Our target is a TF-B3 domain-containing protein from the mallow family, Malvaceae, and the sequence here may be just one domain of it. The site is a largely hydrophobic stretch of strand and loop near the end of this chain.

Here is the target: MTKAIVSKQLKTTDIEKRLTIPSKSLKYFPPLDGNHVVQFKARDESGHHWKFQIYTRKGKRYLKPVLTKGWREFVCTKELTIGDKVEFYMEEKEQGEAMYSVRVFRAVRIFGRIVAYVLDHKSS

And here is the starting binder, a nanobody: QVQLVESGGGLVQAGGSLRLSCAASGSISNILIWGWYRQAPGKQRELVAAILRDGEAMYADSVKGRFTISRDNAKNTVYLQMNSLKPGDTAVYYCNLLLSEYGRYRNYWGQGTQVTVSS

Modelled complex:
Amino acid sequence: MTKAIVSKQLKTTDIEKRLTIPSKSLKYFPPLDGNHVVQFKARDESGHHWKFQIYTRKGKRYLKPVLTKGWREFVCTKELTIGDKVEFYMEEKEQGEAMYSVRVFRAVRIFGRIVAYVLDHKSS
Amino acid sequence: QVQLVESGGGLVQAGGSLRLSCAASGSISNILIWGWYRQAPGKQRELVAAILRDGEAMYADSVKGRFTISRDNAKNTVYLQMNSLKPGDTAVYYCNLLLSEYGRYRNYWGQGTQVTVSS
């Protein structure tokens, strides 16, 4: 089983605006090559394909890559809420193209505390 | 397919004790949460106690220090030891089991056992 290249518990900004991802995860995505944006495709659990755009600002001290295009549509379609988790995976190349996958996990709460995550199997 | 069978309910005087048992039958794996809910007449069902996969127990404030949840993996059984019972503990107690089976969320309930605490 491959490890997630991004694993993030969603916060308010992630739900309302854009997904902030760790700078160390950039190495797993297509290279920016001096640009501020790069696009990638990810397949979800139900087989649907999503196109996302990574945007990052050039900076010496502060690098904050985010998913912009495609992310808001994904949030709305999947009805993501604060506390849910998303994970991205890099799949083996198919026909010479890098392919990614994305998984959604729903938070399970006991007395207000998140105690588990369950994979969202049927999201359409 | 899992079935839960509760036992140990009954009538007890205030200050007394009861021990509830919930035996799981069928194939169970990857337990996330195993716990007890209760529902008094005219009230909403409420969580009383739960035990997590790692063995951590969590309790409603109303039962802390009086109730203890425990698990016997060999018997596939969860217990609720209820001490210092009060009339306000009168309810139908339901066993609940949350499983993850191949990434799917499966939630099972028992049929309930009546606990009645007389003053």

All structures and outcomes here are computed, not measured. Numbering runs sequentially along each chain, without an antibody scheme.

At the start, the binder's Ile33 in CDR1, Leu52 and Met58 in CDR2, and framework Leu47 and Ala60 cover target Ile110, Phe111 and Val115. Binder Glu56 pairs with target Arg113, while CDR3 reaches target Val108, Val118 and His121. Every swap is made in the best binder so far, which we call the working design.

## Trial 1: Positions 56 and 103

Glu56→Asp shortens the salt-bridge partner of target Arg113, and Gly103→Ile enlarges a CDR3 residue grazing target Leu119 and His121. The modelled interaction gets weaker. No reliable pose emerges, perhaps because aspartate has too little reach or isoleucine crowds the loop.

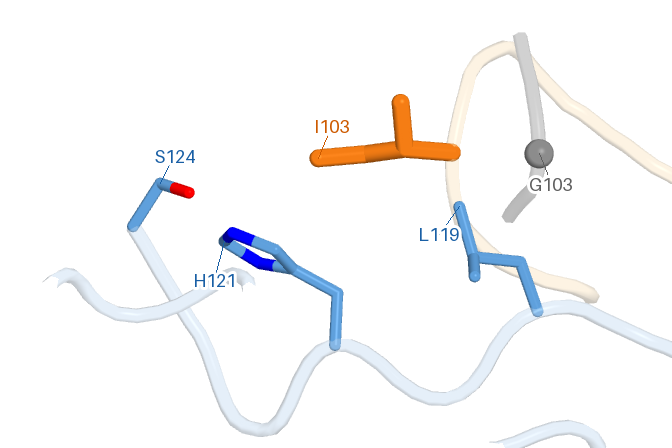
Gly103→Ile near target Leu119, His121 and Ser124, with the old side chain gray, the new one orange and target residues blue. The close-ups each come from a single predicted structure, whose polar contacts are dashed; the text counts only contacts that most of the models share.

## Trial 2: Positions 98 and 105

In CDR3, Leu98→Phe and Tyr105→Pro replace residues resting against target Val108 and Val118, respectively. The pair is expected to enhance affinity, and both swaps enter the working design. Phe98 spans both valines, while Pro105 keeps the Val118 contact. Broader hydrophobic coverage or a stiffer loop could be responsible.

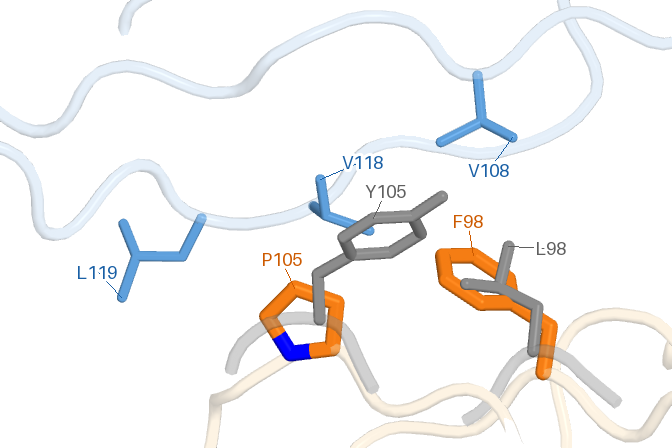
Leu98→Phe and Tyr105→Pro beside target Val108, Val118 and Leu119.

## Trial 3: Positions 52 and 98

Leu52→Trp enlarges the residue against target Val115, and Phe98→His changes the ring over target Val108 and Val118. This is computed to be strongly unfavorable. The binder's placement becomes uncertain, possibly because tryptophan is too bulky or histidine too polar for these valines.

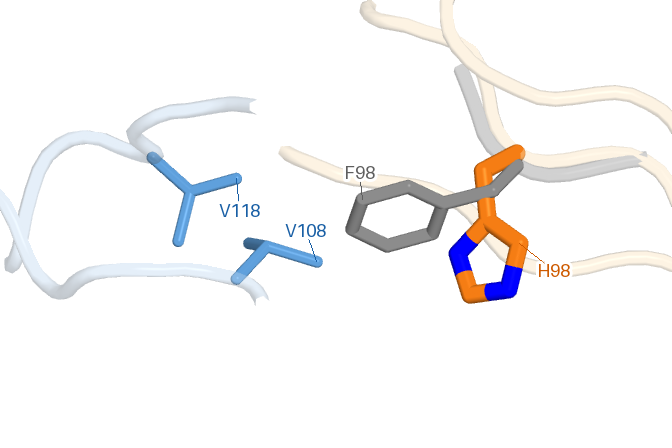
Phe98→His overlaid on the earlier pose, with target Val108 and Val118.

## Trial 4: Positions 56 and 59

Within CDR2, Glu56→Pro replaces the partner of target Arg113, and Tyr59→Ser trims a residue brushing target Phe111. Together they are predicted to be harmful. Pro56 only skims the arginine, while Ser59 keeps its faint contact, so the lost salt bridge is the likelier cause.

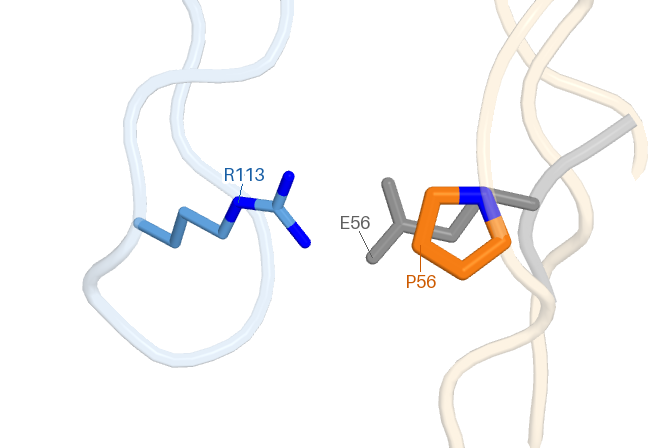
Glu56→Pro next to target Arg113.

## Trial 5: Positions 52 and 105

Now Leu52→Phe alters the contact with target Val115, and Pro105→Glu the contact with target Val118. The modelled interaction gets much weaker, with no dependable pose. A ring may not fit the leucine's space, and a charge probably sits poorly against valine.

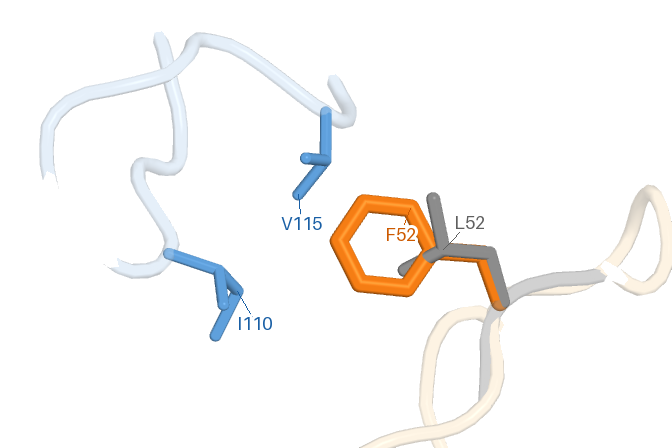
Leu52→Phe overlaid on the earlier pose, with target Ile110 and Val115.

## Trial 6: Positions 59 and 103

Tyr59→Lys changes a marginal neighbor of target Phe111, and Gly103→Ala a residue whose backbone hydrogen-bonds to target His121. The swaps are predicted to be harmless but bring no gain, so the working design stays. Both contacts persist, plausibly because neither depends much on the side chain.

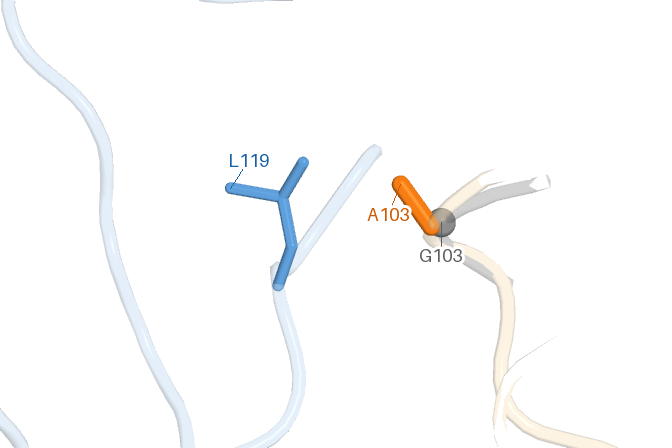
Gly103→Ala beside target Leu119.

## Trial 7: Positions 33 and 52

Ile33→Gly removes a side chain lying against target Ile110 and Val115, while Leu52→Val shortens another against Val115. This is expected to reduce affinity sharply. No convincing pose remains, and the likely reason is too little nonpolar surface to cover the patch.

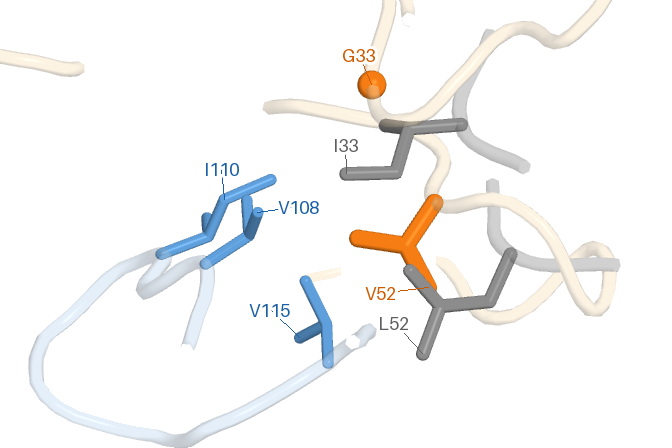
Leu52→Val and Ile33→Gly facing target Val108, Ile110 and Val115.

## Trial 8: Positions 32, 33 and 104

Consider Leu32→Tyr, Ile33→Tyr and Arg104→His. The leucine grazes target Val118, the isoleucine meets target Ile110 and Val115, and the arginine leans on target His121. The modelled interaction is essentially unchanged, and none is kept.

Tyr32 now covers target Ala116 and Val118, Tyr33 meets target Val108 and Ile110, and His104 stays against His121. Binder Ala50 also reaches Ile110. Extra contacts, then, need not mean a better prediction.

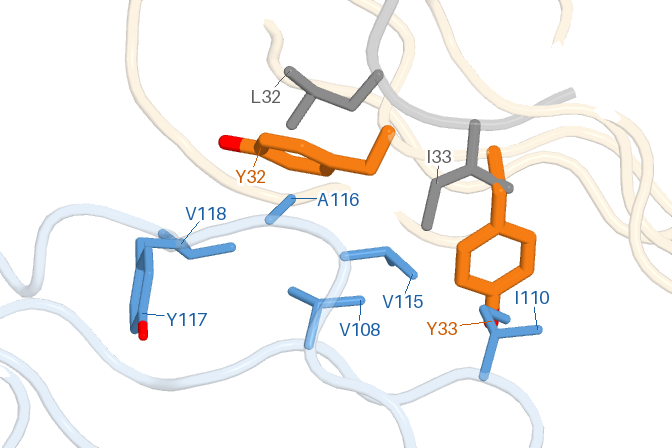
Ile33→Tyr and Leu32→Tyr among target Val108, Ile110, Ala116 and Val118.

## Trial 9: Positions 33 and 98

Ile33→Val trims the residue against target Ile110 and Val115, and Phe98→Ile removes the ring over target Val108 and Val118. The combination is computed to be favorable, and we carry both forward.

Val33 retains Ile110 and Ile98 retains Val108, while binder Ser100 gains target Val118 and binder Pro105 gains Val108. Smaller branched side chains may let CDR3 settle closer.

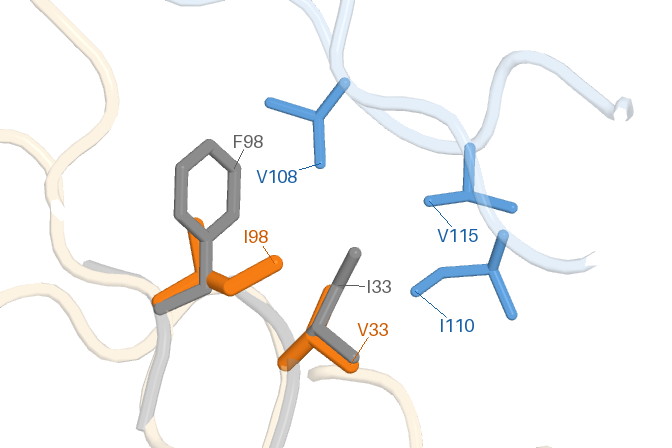
Ile33→Val and Phe98→Ile with target Val108, Ile110 and Val115, the old binder overlaid on the new pose.

## Trial 10: Positions 56, 102 and 105

Glu56→Ile removes the charge paired with target Arg113, Tyr102→Phe alters a residue skimming target His121, and Pro105→Asn replaces one now nestled against target Arg106, Val108 and Val118. The set is predicted to be very harmful. With the pose unresolved, we can only suspect the missing salt bridge and proline ring.

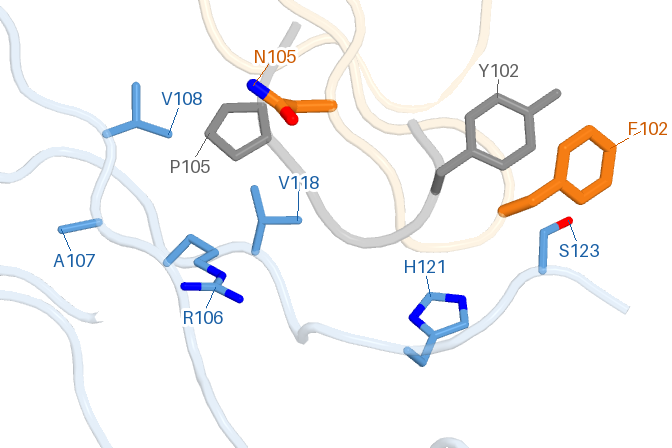
Pro105→Asn and Tyr102→Phe overlaid on the earlier pose, near target Arg106, Val108, Val118 and His121.

## Trial 11: Positions 100 and 105

Ser100→Ala and Pro105→Trp both change neighbors of target Val118, the proline also touching target Arg106 and Val108. They are expected to reduce affinity. Ala100 makes no lasting contact, Trp105 keeps only Val118, and binder Ile98 loses Val108. The large ring may be displacing the loop.

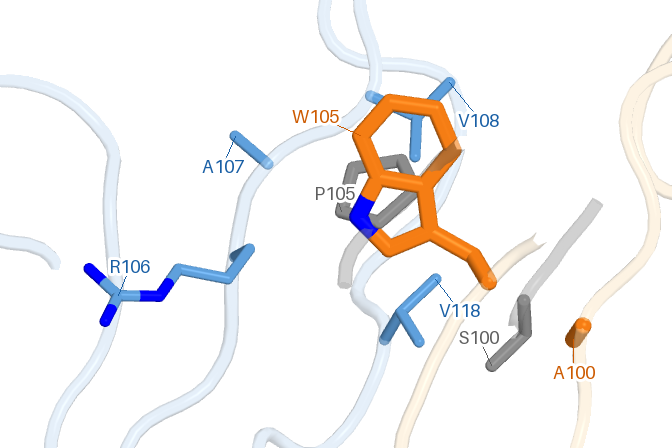
Pro105→Trp and Ser100→Ala beside target Arg106, Val108 and Val118.

## Trial 12: Positions 33, 100 and 104

Val33→Leu and Ser100→Phe enlarge residues against target Ile110 and Val118, respectively. Arg104→Val removes a side chain that now forms a salt bridge with target Glu79 and lies against the like-charged target Arg106. The modelled interaction weakens greatly. No pose is trustworthy, and either crowding or the lost charge pair could explain that.

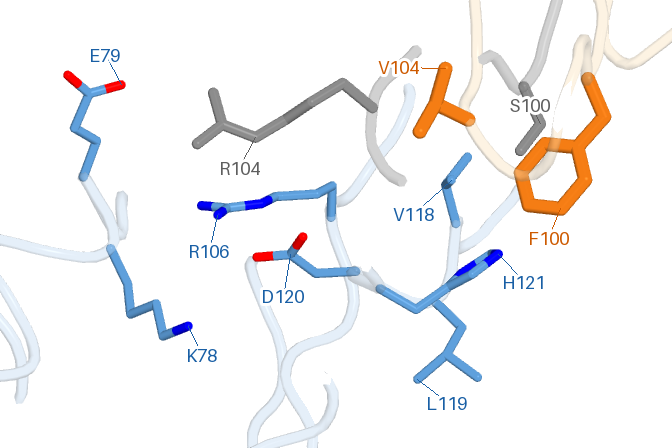
Arg104→Val and Ser100→Phe overlaid on the earlier pose, near target Glu79, Arg106 and Val118.

## Trial 13: Positions 31 and 105

Ile31→Leu changes a CDR1 residue without stable target contact, while Pro105→Trp again replaces the ring against target Arg106, Val108 and Val118. The result is computed to be highly unfavorable. Trp105 touches both valines, but binder Ile98 and Ser100 lose them, suggesting that tryptophan fits at its neighbors' expense.

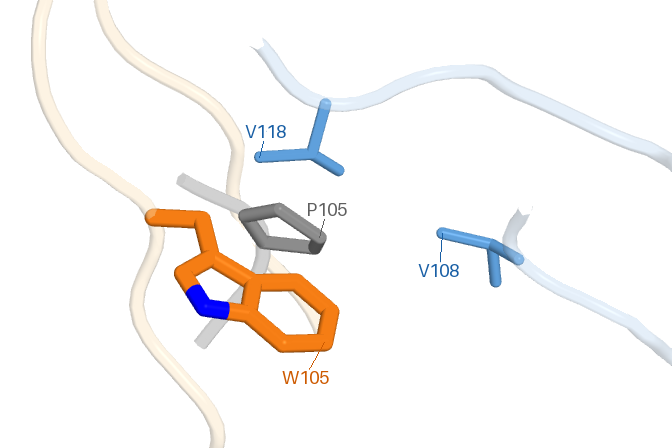
Pro105→Trp with target Val108 and Val118, the old binder overlaid on the new pose.

## Trial 14: Positions 32 and 50

Leu32→Ile reshapes a residue lightly touching target Val108, Ala116 and Val118, and Ala50→Val enlarges a CDR2 residue just reaching target Ile110. These swaps are expected to reduce affinity substantially. Ile32 settles against Val108 and Val50 against Ile110, yet binder Ile98 and Ser100 lose their valine contacts. Branching near the backbone here may wedge CDR3 away.

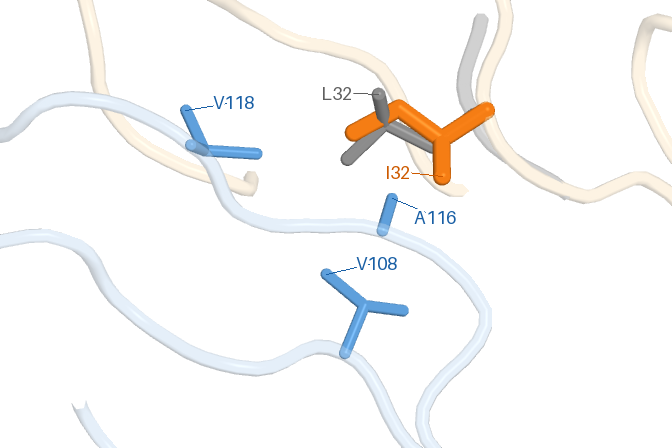
Leu32→Ile facing target Val108, Ala116 and Val118.

## Trial 15: Positions 28 and 105

Ile28→Leu alters a CDR1 residue with no persistent target contact, and Pro105→Lys changes the one against target Arg106, Val108 and Val118. Here the modelled interaction gets weaker. Lys105 holds only Val118, and binder Ile98 and Ser100 again disengage. A flexible, charged chain probably cannot support the loop as proline does.

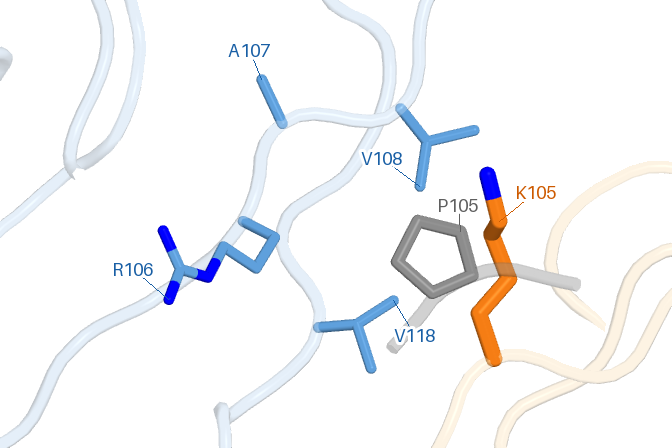
Pro105→Lys near target Arg106, Val108 and Val118.

## Trial 16: Positions 32 and 52

Leu32→Tyr replaces a loose neighbor of target Val108, Ala116 and Val118, while Leu52→Val shortens the residue against target Val115. The pair is predicted to be severely harmful, leaving no credible pose. Because Tyr32 is tolerated in trial 8, albeit in different company, suspicion falls on Val52.

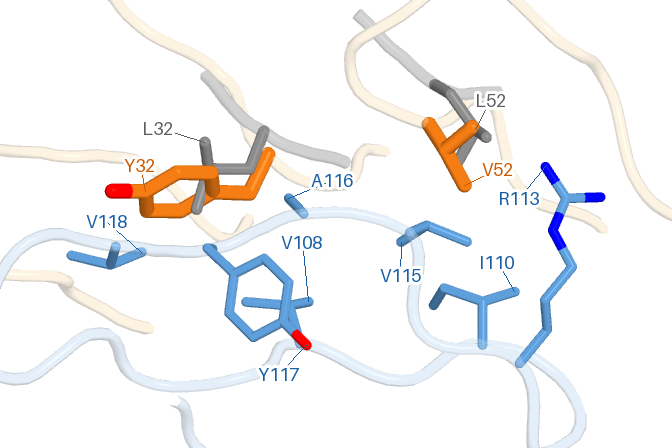
Leu32→Tyr and Leu52→Val overlaid on the earlier pose, with target Val108, Val115, Ala116 and Val118.

## Trial 17: Positions 32, 54 and 107

Leu32→Phe changes that same light contact with target Val108, Ala116 and Val118. With it come Asp54→Ser in CDR2 and Asn107→His in CDR3, where neither original residue steadily touches the target. The modelled interaction gets stronger, and all three join the working design.

Phe32 lies against Ala116 and Val118, Ser54 and His107 remain unengaged, and binder Ser100 loses Val118. A ring covering nonpolar surface is a plausible explanation, though its effect is not isolated.

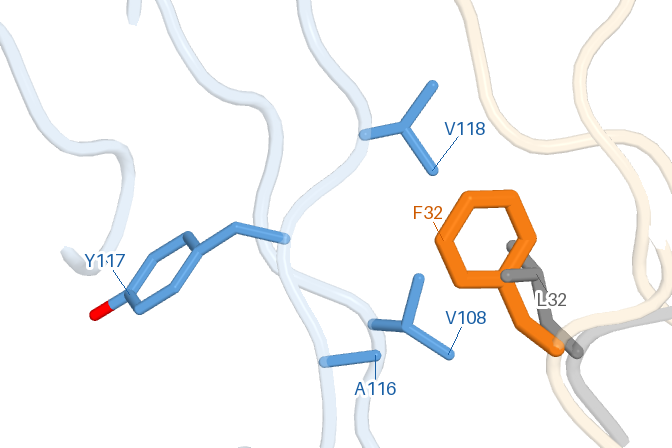
Leu32→Phe beside target Val108, Ala116, Tyr117 and Val118.

## Trial 18: Positions 30 and 105

Asn30→Ser changes a CDR1 residue without regular target contact, and Pro105→Trp revisits the position against target Arg106, Val108 and Val118. This is computed to be unfavorable. Trp105 keeps those partners, adds target Ala116 and Tyr117, and hydrogen-bonds to the Arg106 backbone. Binder Ser100 regains Val118 as binder Phe32 loses it. These contacts do not readily explain the decline, so proline's backbone constraint may matter more.

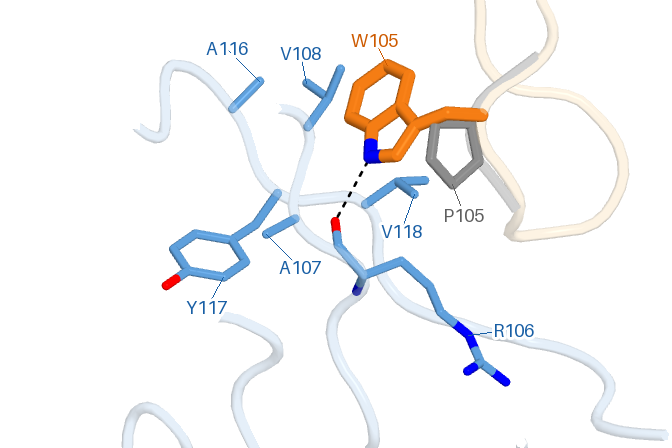
Pro105→Trp among target Arg106, Val108, Ala116, Tyr117 and Val118.

## What this target wants

The best design overall comes from trial 17: QVQLVESGGGLVQAGGSLRLSCAASGSISNIFVWGWYRQAPGKQRELVAAILRSGEAMYADSVKGRFTISRDNAKNTVYLQMNSLKPGDTAVYYCNLILSEYGRPRHYWGQGTQVTVSS

Relative to the start, it carries Leu32→Phe, Ile33→Val, Asp54→Ser, Leu98→Ile, Tyr105→Pro and Asn107→His. Its modelled interaction is much stronger, although confidence in the predicted interface is only moderate.

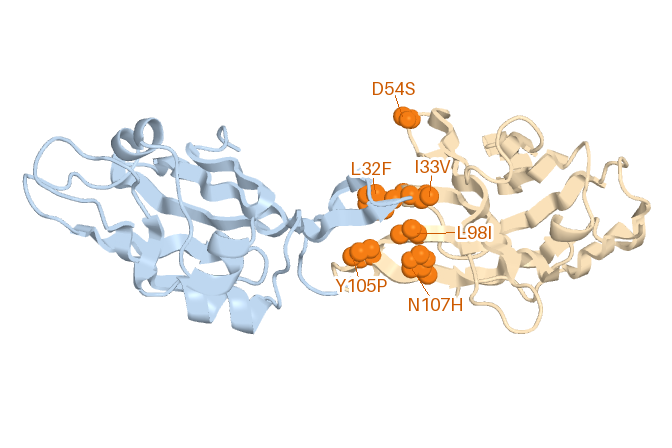
The whole final complex, with the target pale blue, the binder pale orange and side chains that differ from the start as orange spheres.

The predictions favor a closely fitted hydrophobic face with charge pairs alongside it. Binder Val33, Leu47, Ala50, Leu52, Met58 and Ala60 cover target Ile110, Phe111 and Val115. Over target Val108, Ala116 and Val118, they favor an aromatic ring at binder position 32, a compact hydrophobic residue at 98 and proline at 105. The binder's acidic Glu56 pairs with target Arg113, and its basic Arg104 with target Glu79.

Because swaps always come in groups, single-position lessons remain inferences. Still, every variant replacing binder Leu52, Glu56 or Pro105 fares worse. The predictions therefore favor keeping those three, and avoiding bulk that gains a local contact while costing CDR3 its fit against the target's valines.